The target is trigger factor from Roseobacteraceae: MRRLQDFLGDWRLAREITHGDGSAARFEGQAEWRAEDGGALYVETGELIIGTGRFAAERRYRWGADLSVWFDDGRFFHQVPPGGGAAAHWCDPDQYDAEYDFSRWPEWTARWRVRGPRKDYEMLSHYRR

The starting binder is this nanobody, numbered sequentially along its chain: DVQLVESGGGLVQAGGSLRLSCAASGFTSSRKVNYWGRQAPGKGREWVSGIENGDTLKYYASSVKGRFTISRDNAKNTLYLQMNNLKPEDTALYYCATNESMFIDDSTKDIYWGQGTQVTVSS

Predicted complex (target, then binder):
Amino acid sequence: MRRLQDFLGDWRLAREITHGDGSAARFEGQAEWRAEDGGALYVETGELIIGTGRFAAERRYRWGADLSVWFDDGRFFHQVPPGGGAAAHWCDPDQYDAEYDFSRWPEWTARWRVRGPRKDYEMLSHYRR
Amino acid sequence: DVQLVESGGGLVQAGGSLRLSCAASGFTSSRKVNYWGRQAPGKGREWVSGIENGDTLKYYASSVKGRFTISRDNAKNTLYLQMNNLKPEDTALYYCATNESMFIDDSTKDIYWGQGTQVTVSS
């Protein structure tokens, strides 16, 4: 069972994004869970690679002590299961499904599958210390 | 009927600043204006910056990193690009765009582009 304390600090992050048409993107960088009252600020920074294009990228979430994950504007995103496993988010008309794997802690993964009328892709994020 | 109108372009000396705006209308709640692209004379269009994921994910072409900042005012349905330390090679027609995909994708069919606003940077 993971707790917020297990995530705090700095992580290496690699992400692979695969579309149903075979196109791909990658992200390489780092993530930090920075402790704050009642939770943590999640900040990732690095390079997003799409075809021949390279983009400096950053992303932020807020995590609660219960492993709830929120967008920076305060909207709820999803709940991370403490033992790993499934989570979901409905963003009409698209379904976002996640699978968290903590079985090789402190290496762990989050896999997202996104399906909708115009979307068909998968993202695999690999975190290491 | 999504409509995208860019403004804020103009003529500026190298080292100067401009702030581009993209006013958007006709959106459903699930479609937002997210991207800036540009096209220099005689060149292909290139992606400049994007904002996604509830405005938490921001990314920039390496040529503009640290000089350009993307932001969005959701109450006004307006996308911004603050451009600082402008260089002659930034001279281009700048477009805003919307795409429901999570990231910029060269093959997407659902991109709506604005008419563009001209930025000209003199040496």

All structures and binding outcomes here are computed predictions, not measurements.

The Ser30→Ile mutant, altered in CDR1, is predicted to be less able to bind the target. Serine grazes the target's Pro93, whereas isoleucine finds no steady partner. Elsewhere, the binder's Asn53 loses its hydrogen bond to target Tyr61 and its Phe103 leaves target Leu48, so the bulkier residue may unsettle the fit. The starting sequence remains the working design.

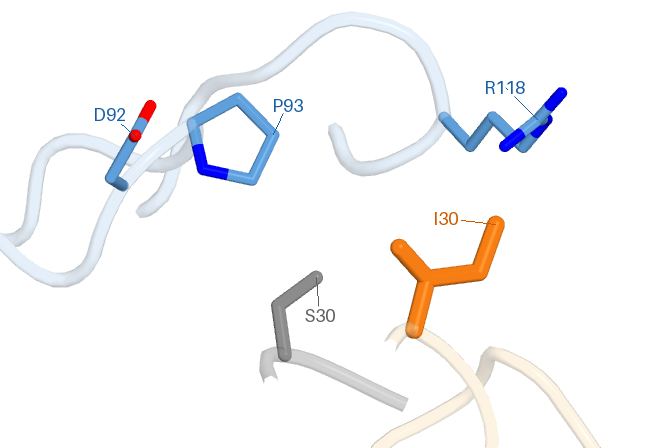
Ser30→Ile, with the old side chain in gray, the new one in orange, and target Asp92, Pro93 and Arg118 in blue. Dashes in these pictures mark polar contacts in a single prediction; the text goes by what most predictions agree on, which may be fewer bonds.

For Phe103→Val in CDR3, the prediction is poorer binding. The phenyl ring rests against the target's Ile17 and Leu48, while valine reaches only Leu48. The smaller side chain probably covers too little of this hydrophobic patch, and Phe103 stays.

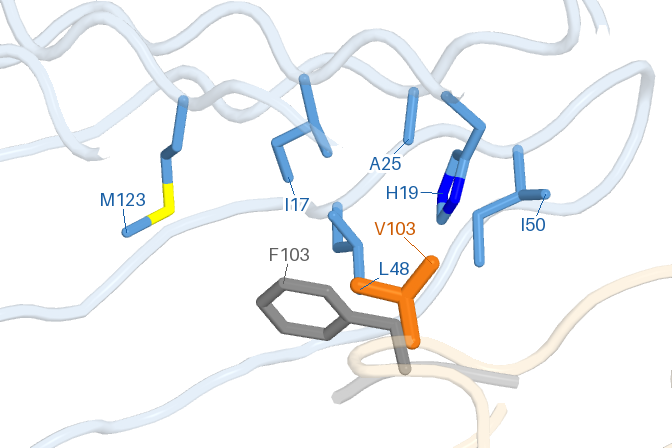
Phe103→Val among target residues including Ile17, Leu48 and Ile50.

With Leu57→Phe in CDR2, the binder's hold is expected to loosen. Leucine lies against target Arg59, and phenylalanine spreads onto the adjoining Ala57 and Glu58 as well, but the binder shifts. Its Thr56 gains a hydrogen bond to the backbone of target Asp72, while its Asn53, Tyr59 and Glu100 lose their links to target Tyr61, Leu48 and Arg118, respectively. Making room for the ring seems to cost more than it returns, so leucine is retained.

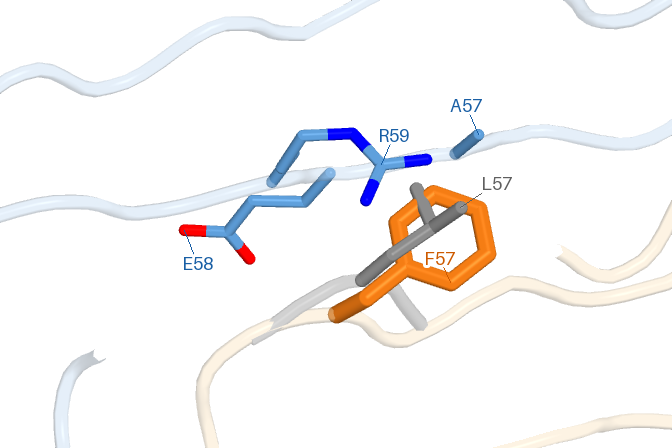
Leu57→Phe beside target Ala57, Glu58 and Arg59.

In CDR3, Ile104→Thr keeps predicted binding about steady. Isoleucine only brushes target Ile50, and threonine is just as tentative with target His19. The binder's Asn53 trades target Tyr61 for Phe71, and some packing on target Leu48 and Tyr121 is lost. Neither side chain at 104 appears to contribute much, and the substitution is not carried forward.

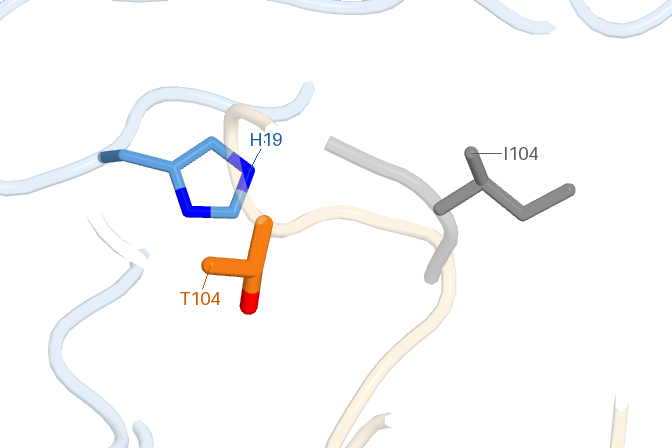
Ile104→Thr near target His19, with the old binder laid onto the new pose.

The CDR2 mutant Tyr59→Trp is predicted to bind about as well as the working design. Tyrosine sits against the target's Leu48, Phe55 and Ala57, and tryptophan keeps Phe55 and Ala57 without Leu48. This nonpolar surface apparently accepts either aromatic ring, with no reward for the larger one. The binder keeps Tyr59.

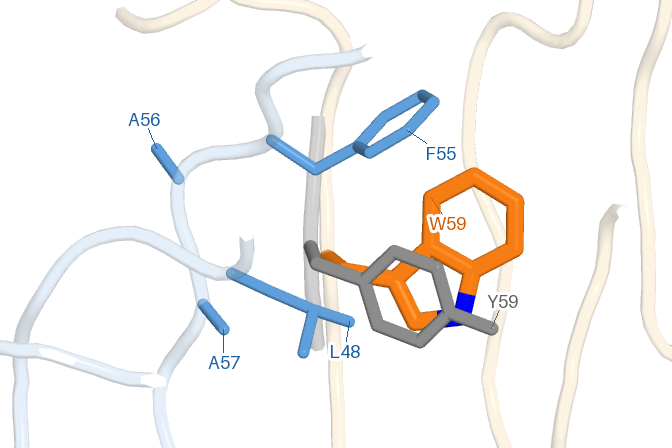
Tyr59→Trp with target Leu48, Phe55, Ala56 and Ala57.

The computed verdict on Thr56→Gly, also in CDR2, is improved binding. Threonine leans on target Phe71, whereas glycine merely skims target Glu58 and Arg59. The pose shifts, however, and the binder's neighboring Asp55 now packs against that arginine and forms a salt bridge with it. The Asp55 backbone also takes over from Asn53 in hydrogen bonding to target Tyr61. Glycine's small size and flexibility plausibly let the loop settle where the opposite charges can pair. This mutant becomes the working design.

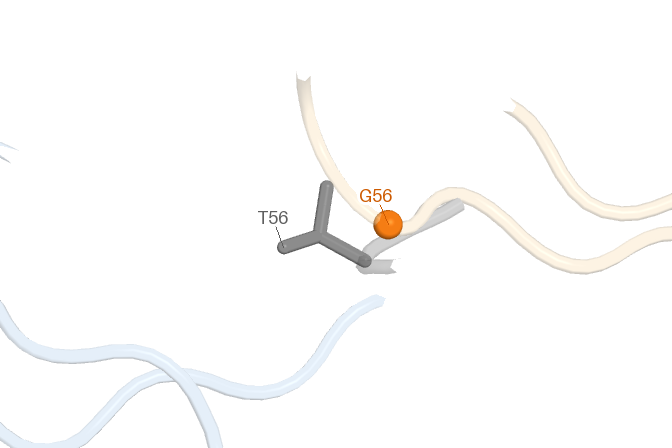
Thr56→Gly, with the old binder laid onto the new pose and no target residue near enough to draw.

Once Leu57→Asp is present, the modelled hold loosens greatly. Leucine's contact with target Arg59 gives way to a complex that cannot be placed with confidence, so there are no new contacts to interpret. An acid might seem a natural partner for arginine, but arginine also offers a hydrocarbon stem. Together with the phenylalanine result, this suggests that the site prefers a medium-sized nonpolar residue. Leu57 stays.

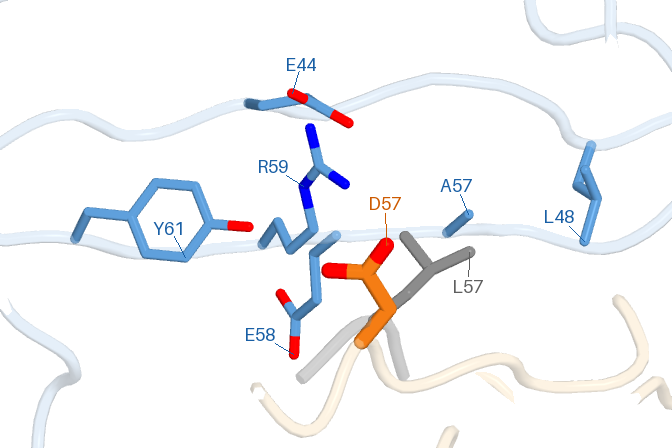
Leu57→Asp laid onto the earlier design's pose, with target residues including Glu44, Glu58 and Arg59.

In the same loop, Asn53→Pro raises predicted binding. By now the asparagine only grazes target Cys91, and proline makes similarly faint contact with target Arg75 and Cys91. The gains lie elsewhere: binder Glu52 forms a hydrogen bond to target Tyr96 and a salt bridge to target Lys119, and binder Lys32 hydrogen bonds to the backbone of target Asp92. Binder Asp55 stops packing against target Arg59 but keeps the salt bridge. Proline restricts the backbone and may hold the loop in a shape that presents its neighbors well. It joins Gly56 in the working design.

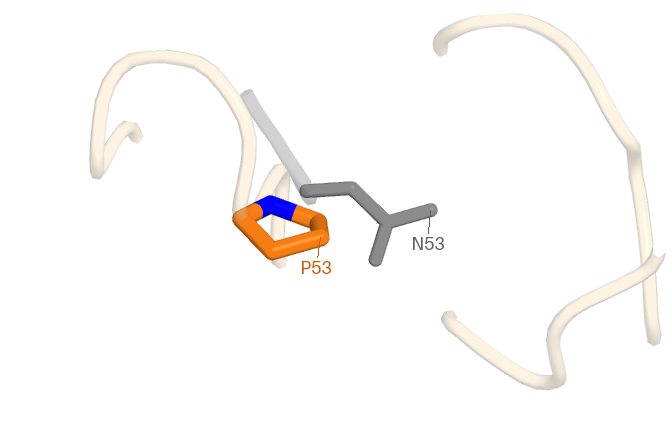
Asn53→Pro, with no target residue close enough to be shown.

The Glu100→Asp substitution in CDR3 is expected to leave the binder about as able to bind as before. Both acids lie against target Arg118 and form a salt bridge with it, which suggests that charge matters more here than reach. Added packing of binder Arg31 on that arginine, and of binder Phe103 on target Thr18, brings no clear benefit. Glu100 is retained.

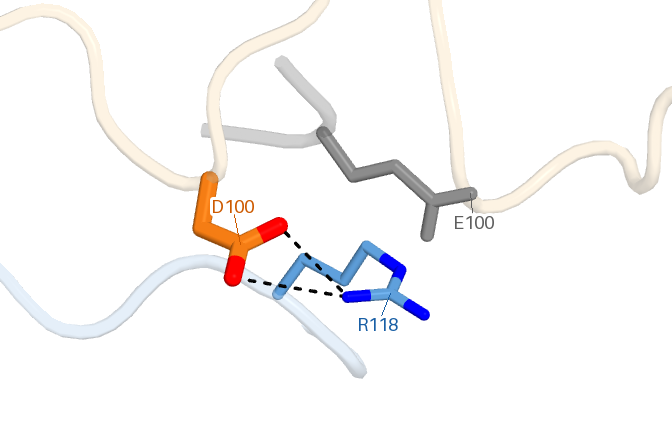
Glu100→Asp next to target Arg118.

For Gly54→Glu in CDR2, the computed result is poorer binding. Glycine lightly touches a largely aromatic cluster of target Phe71, Phe77, His89, Cys91 and Tyr96. Glutamate packs into this cluster, hydrogen bonds to His89, and engages target Arg75 through a salt bridge and a backbone hydrogen bond. Yet the binder's Lys32 and Glu52 lose their recently gained bonds to target Asp92, Tyr96 and Lys119. Those seem to be worth more than the new local contacts, so glycine stays.

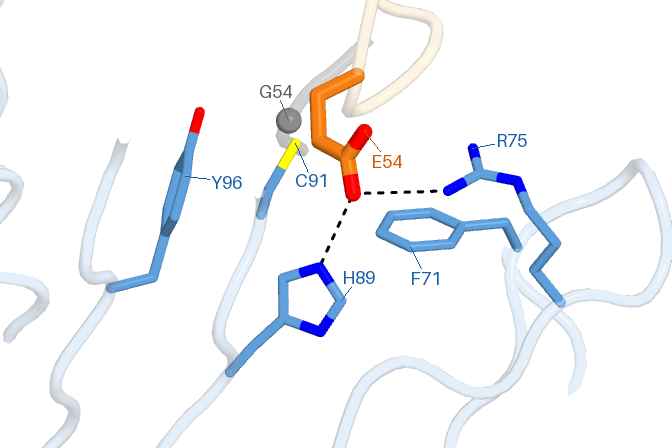
Gly54→Glu with target Phe71, Arg75, His89, Cys91 and Tyr96.

With Met102→Gly in CDR3, the binder's grip is predicted to hold. Methionine rests on target Tyr121, while glycine scarcely reaches target Lys119. Removing a whole side chain to so little effect suggests that this packing carries little of the load. The working design is unchanged.

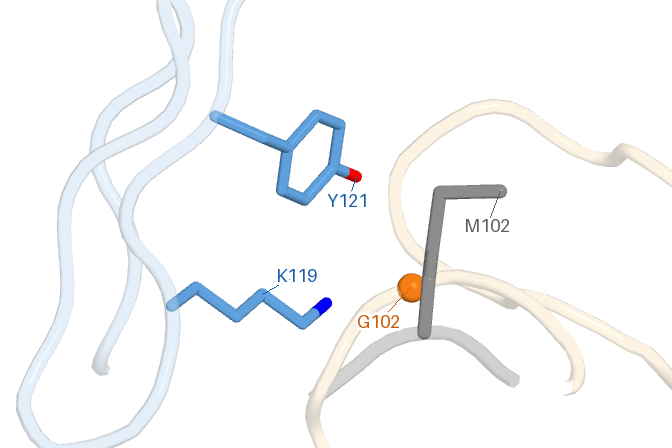
Met102→Gly near target Lys119 and Tyr121.

Further along CDR3, Asp106→Phe sharply lowers predicted binding. Aspartate makes glancing contact with target Asp21, whereas phenylalanine settles on target Leu48 and Ile50, and the pose moves. Binder Glu52 now pairs with target Arg59, and CDR2 makes new backbone hydrogen bonds to target Asp72 and Arg60, but the bonds to target Asp92 and Tyr96 disappear. The hydrophobic patch may be drawing the ring in at the expense of the overall fit. The substitution is dropped.

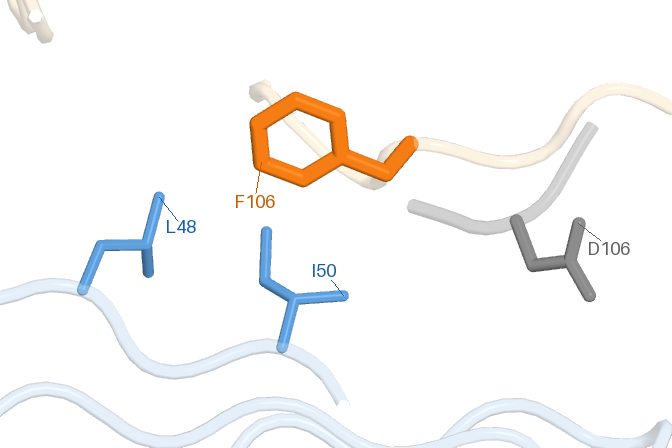
Asp106→Phe with target Leu48 and Ile50, the old binder laid onto the new pose.

Made again in the current working design, Phe103→Val is predicted to leave binding about the same. The ring now lies on target Ile50 rather than Ile17 and Leu48, and valine only brushes target His19. Meanwhile, binder Ser30 gains a hydrogen bond to target Arg118, and binder Arg31 packs against the same residue. These gains may compensate, or the ring may matter less in this pose. Either way, a substitution's effect can depend on the sequence around it. Phe103 is kept.

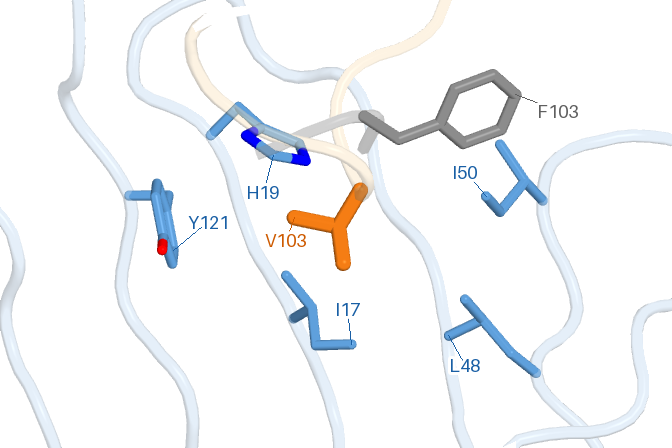
Phe103→Val with target residues including His19, Leu48 and Ile50, the old binder laid onto the new pose.

The prediction for Gly54→Val in CDR2 is weaker binding. Valine turns glycine's light touch on target Cys91 and Tyr96 into packing, and binder Asp55 again lies against target Arg59. As with glutamate, though, binder Lys32 and Glu52 lose their hydrogen bonds to target Asp92 and Tyr96. Since a charged and a nonpolar residue cause similar losses, the position probably needs glycine's size or backbone freedom, and Gly54 remains.

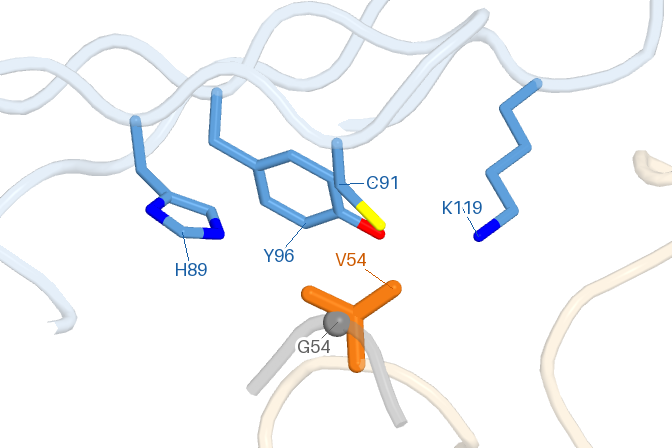
Gly54→Val with target His89, Cys91, Tyr96 and Lys119.

With Arg31→Tyr in CDR1, the hold is expected to stay much the same. Arginine places a positive charge near target Arg118, and tyrosine replaces that pairing with packing, while binder Ser30 adds a backbone hydrogen bond there. However, binder Asp110 loses its salt bridge to Arg118, and binder Glu100, now against target Lys119, comes near the like-charged target Asp94. The gains and losses plausibly cancel, and the substitution is not adopted.

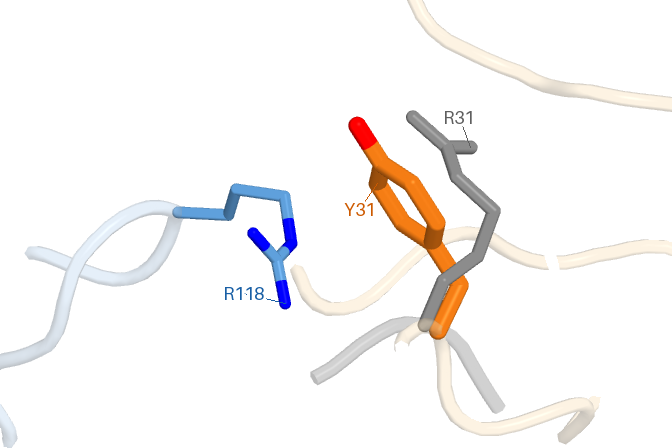
Arg31→Tyr beside target Arg118.

The best design overall carries Asn53→Pro/Thr56→Gly and is predicted to bind far better than the starting nanobody, with a confidently modelled interface: DVQLVESGGGLVQAGGSLRLSCAASGFTSSRKVNYWGRQAPGKGREWVSGIEPGDGLKYYASSVKGRFTISRDNAKNTLYLQMNNLKPEDTALYYCATNESMFIDDSTKDIYWGQGTQVTVSS

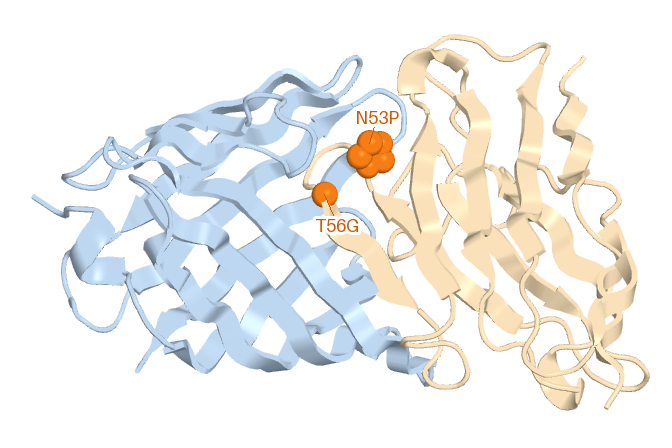
The whole final complex, with the target in pale blue, the binder in pale orange and the side chains that differ from the start as orange spheres.

Against this target, the predictions favor a binder whose CDR2 is shaped to support polar contacts, with proline at 53 and glycine at 54 and 56. These residues hardly touch the target, yet with them in place the binder's Glu52 reaches target Tyr96 and Lys119, its Asp55 reaches target Arg59 and Tyr61, and its Lys32 reaches target Asp92. Alongside, binder Lys58 and Tyr60 pair backbone to backbone with the target strand at Glu58 and Ala56.

Among the binder's other side chains, the predictions favor leucine at 57 against target Arg59, and accept either tyrosine or tryptophan at 59 over target Phe55 and either acid at 100 facing target Arg118. Binder positions 31, 102 and 104 tolerate the substitutions tried, while the ring at 103 matters in the starting design but little after CDR2 is reshaped. The changes to avoid are a larger residue at 54, an acid or aromatic ring at 57, and a bulky hydrophobic residue at 30 or 106. Extra local contact tends to lower predicted binding when it displaces the polar bonds around target Asp92 and Tyr96.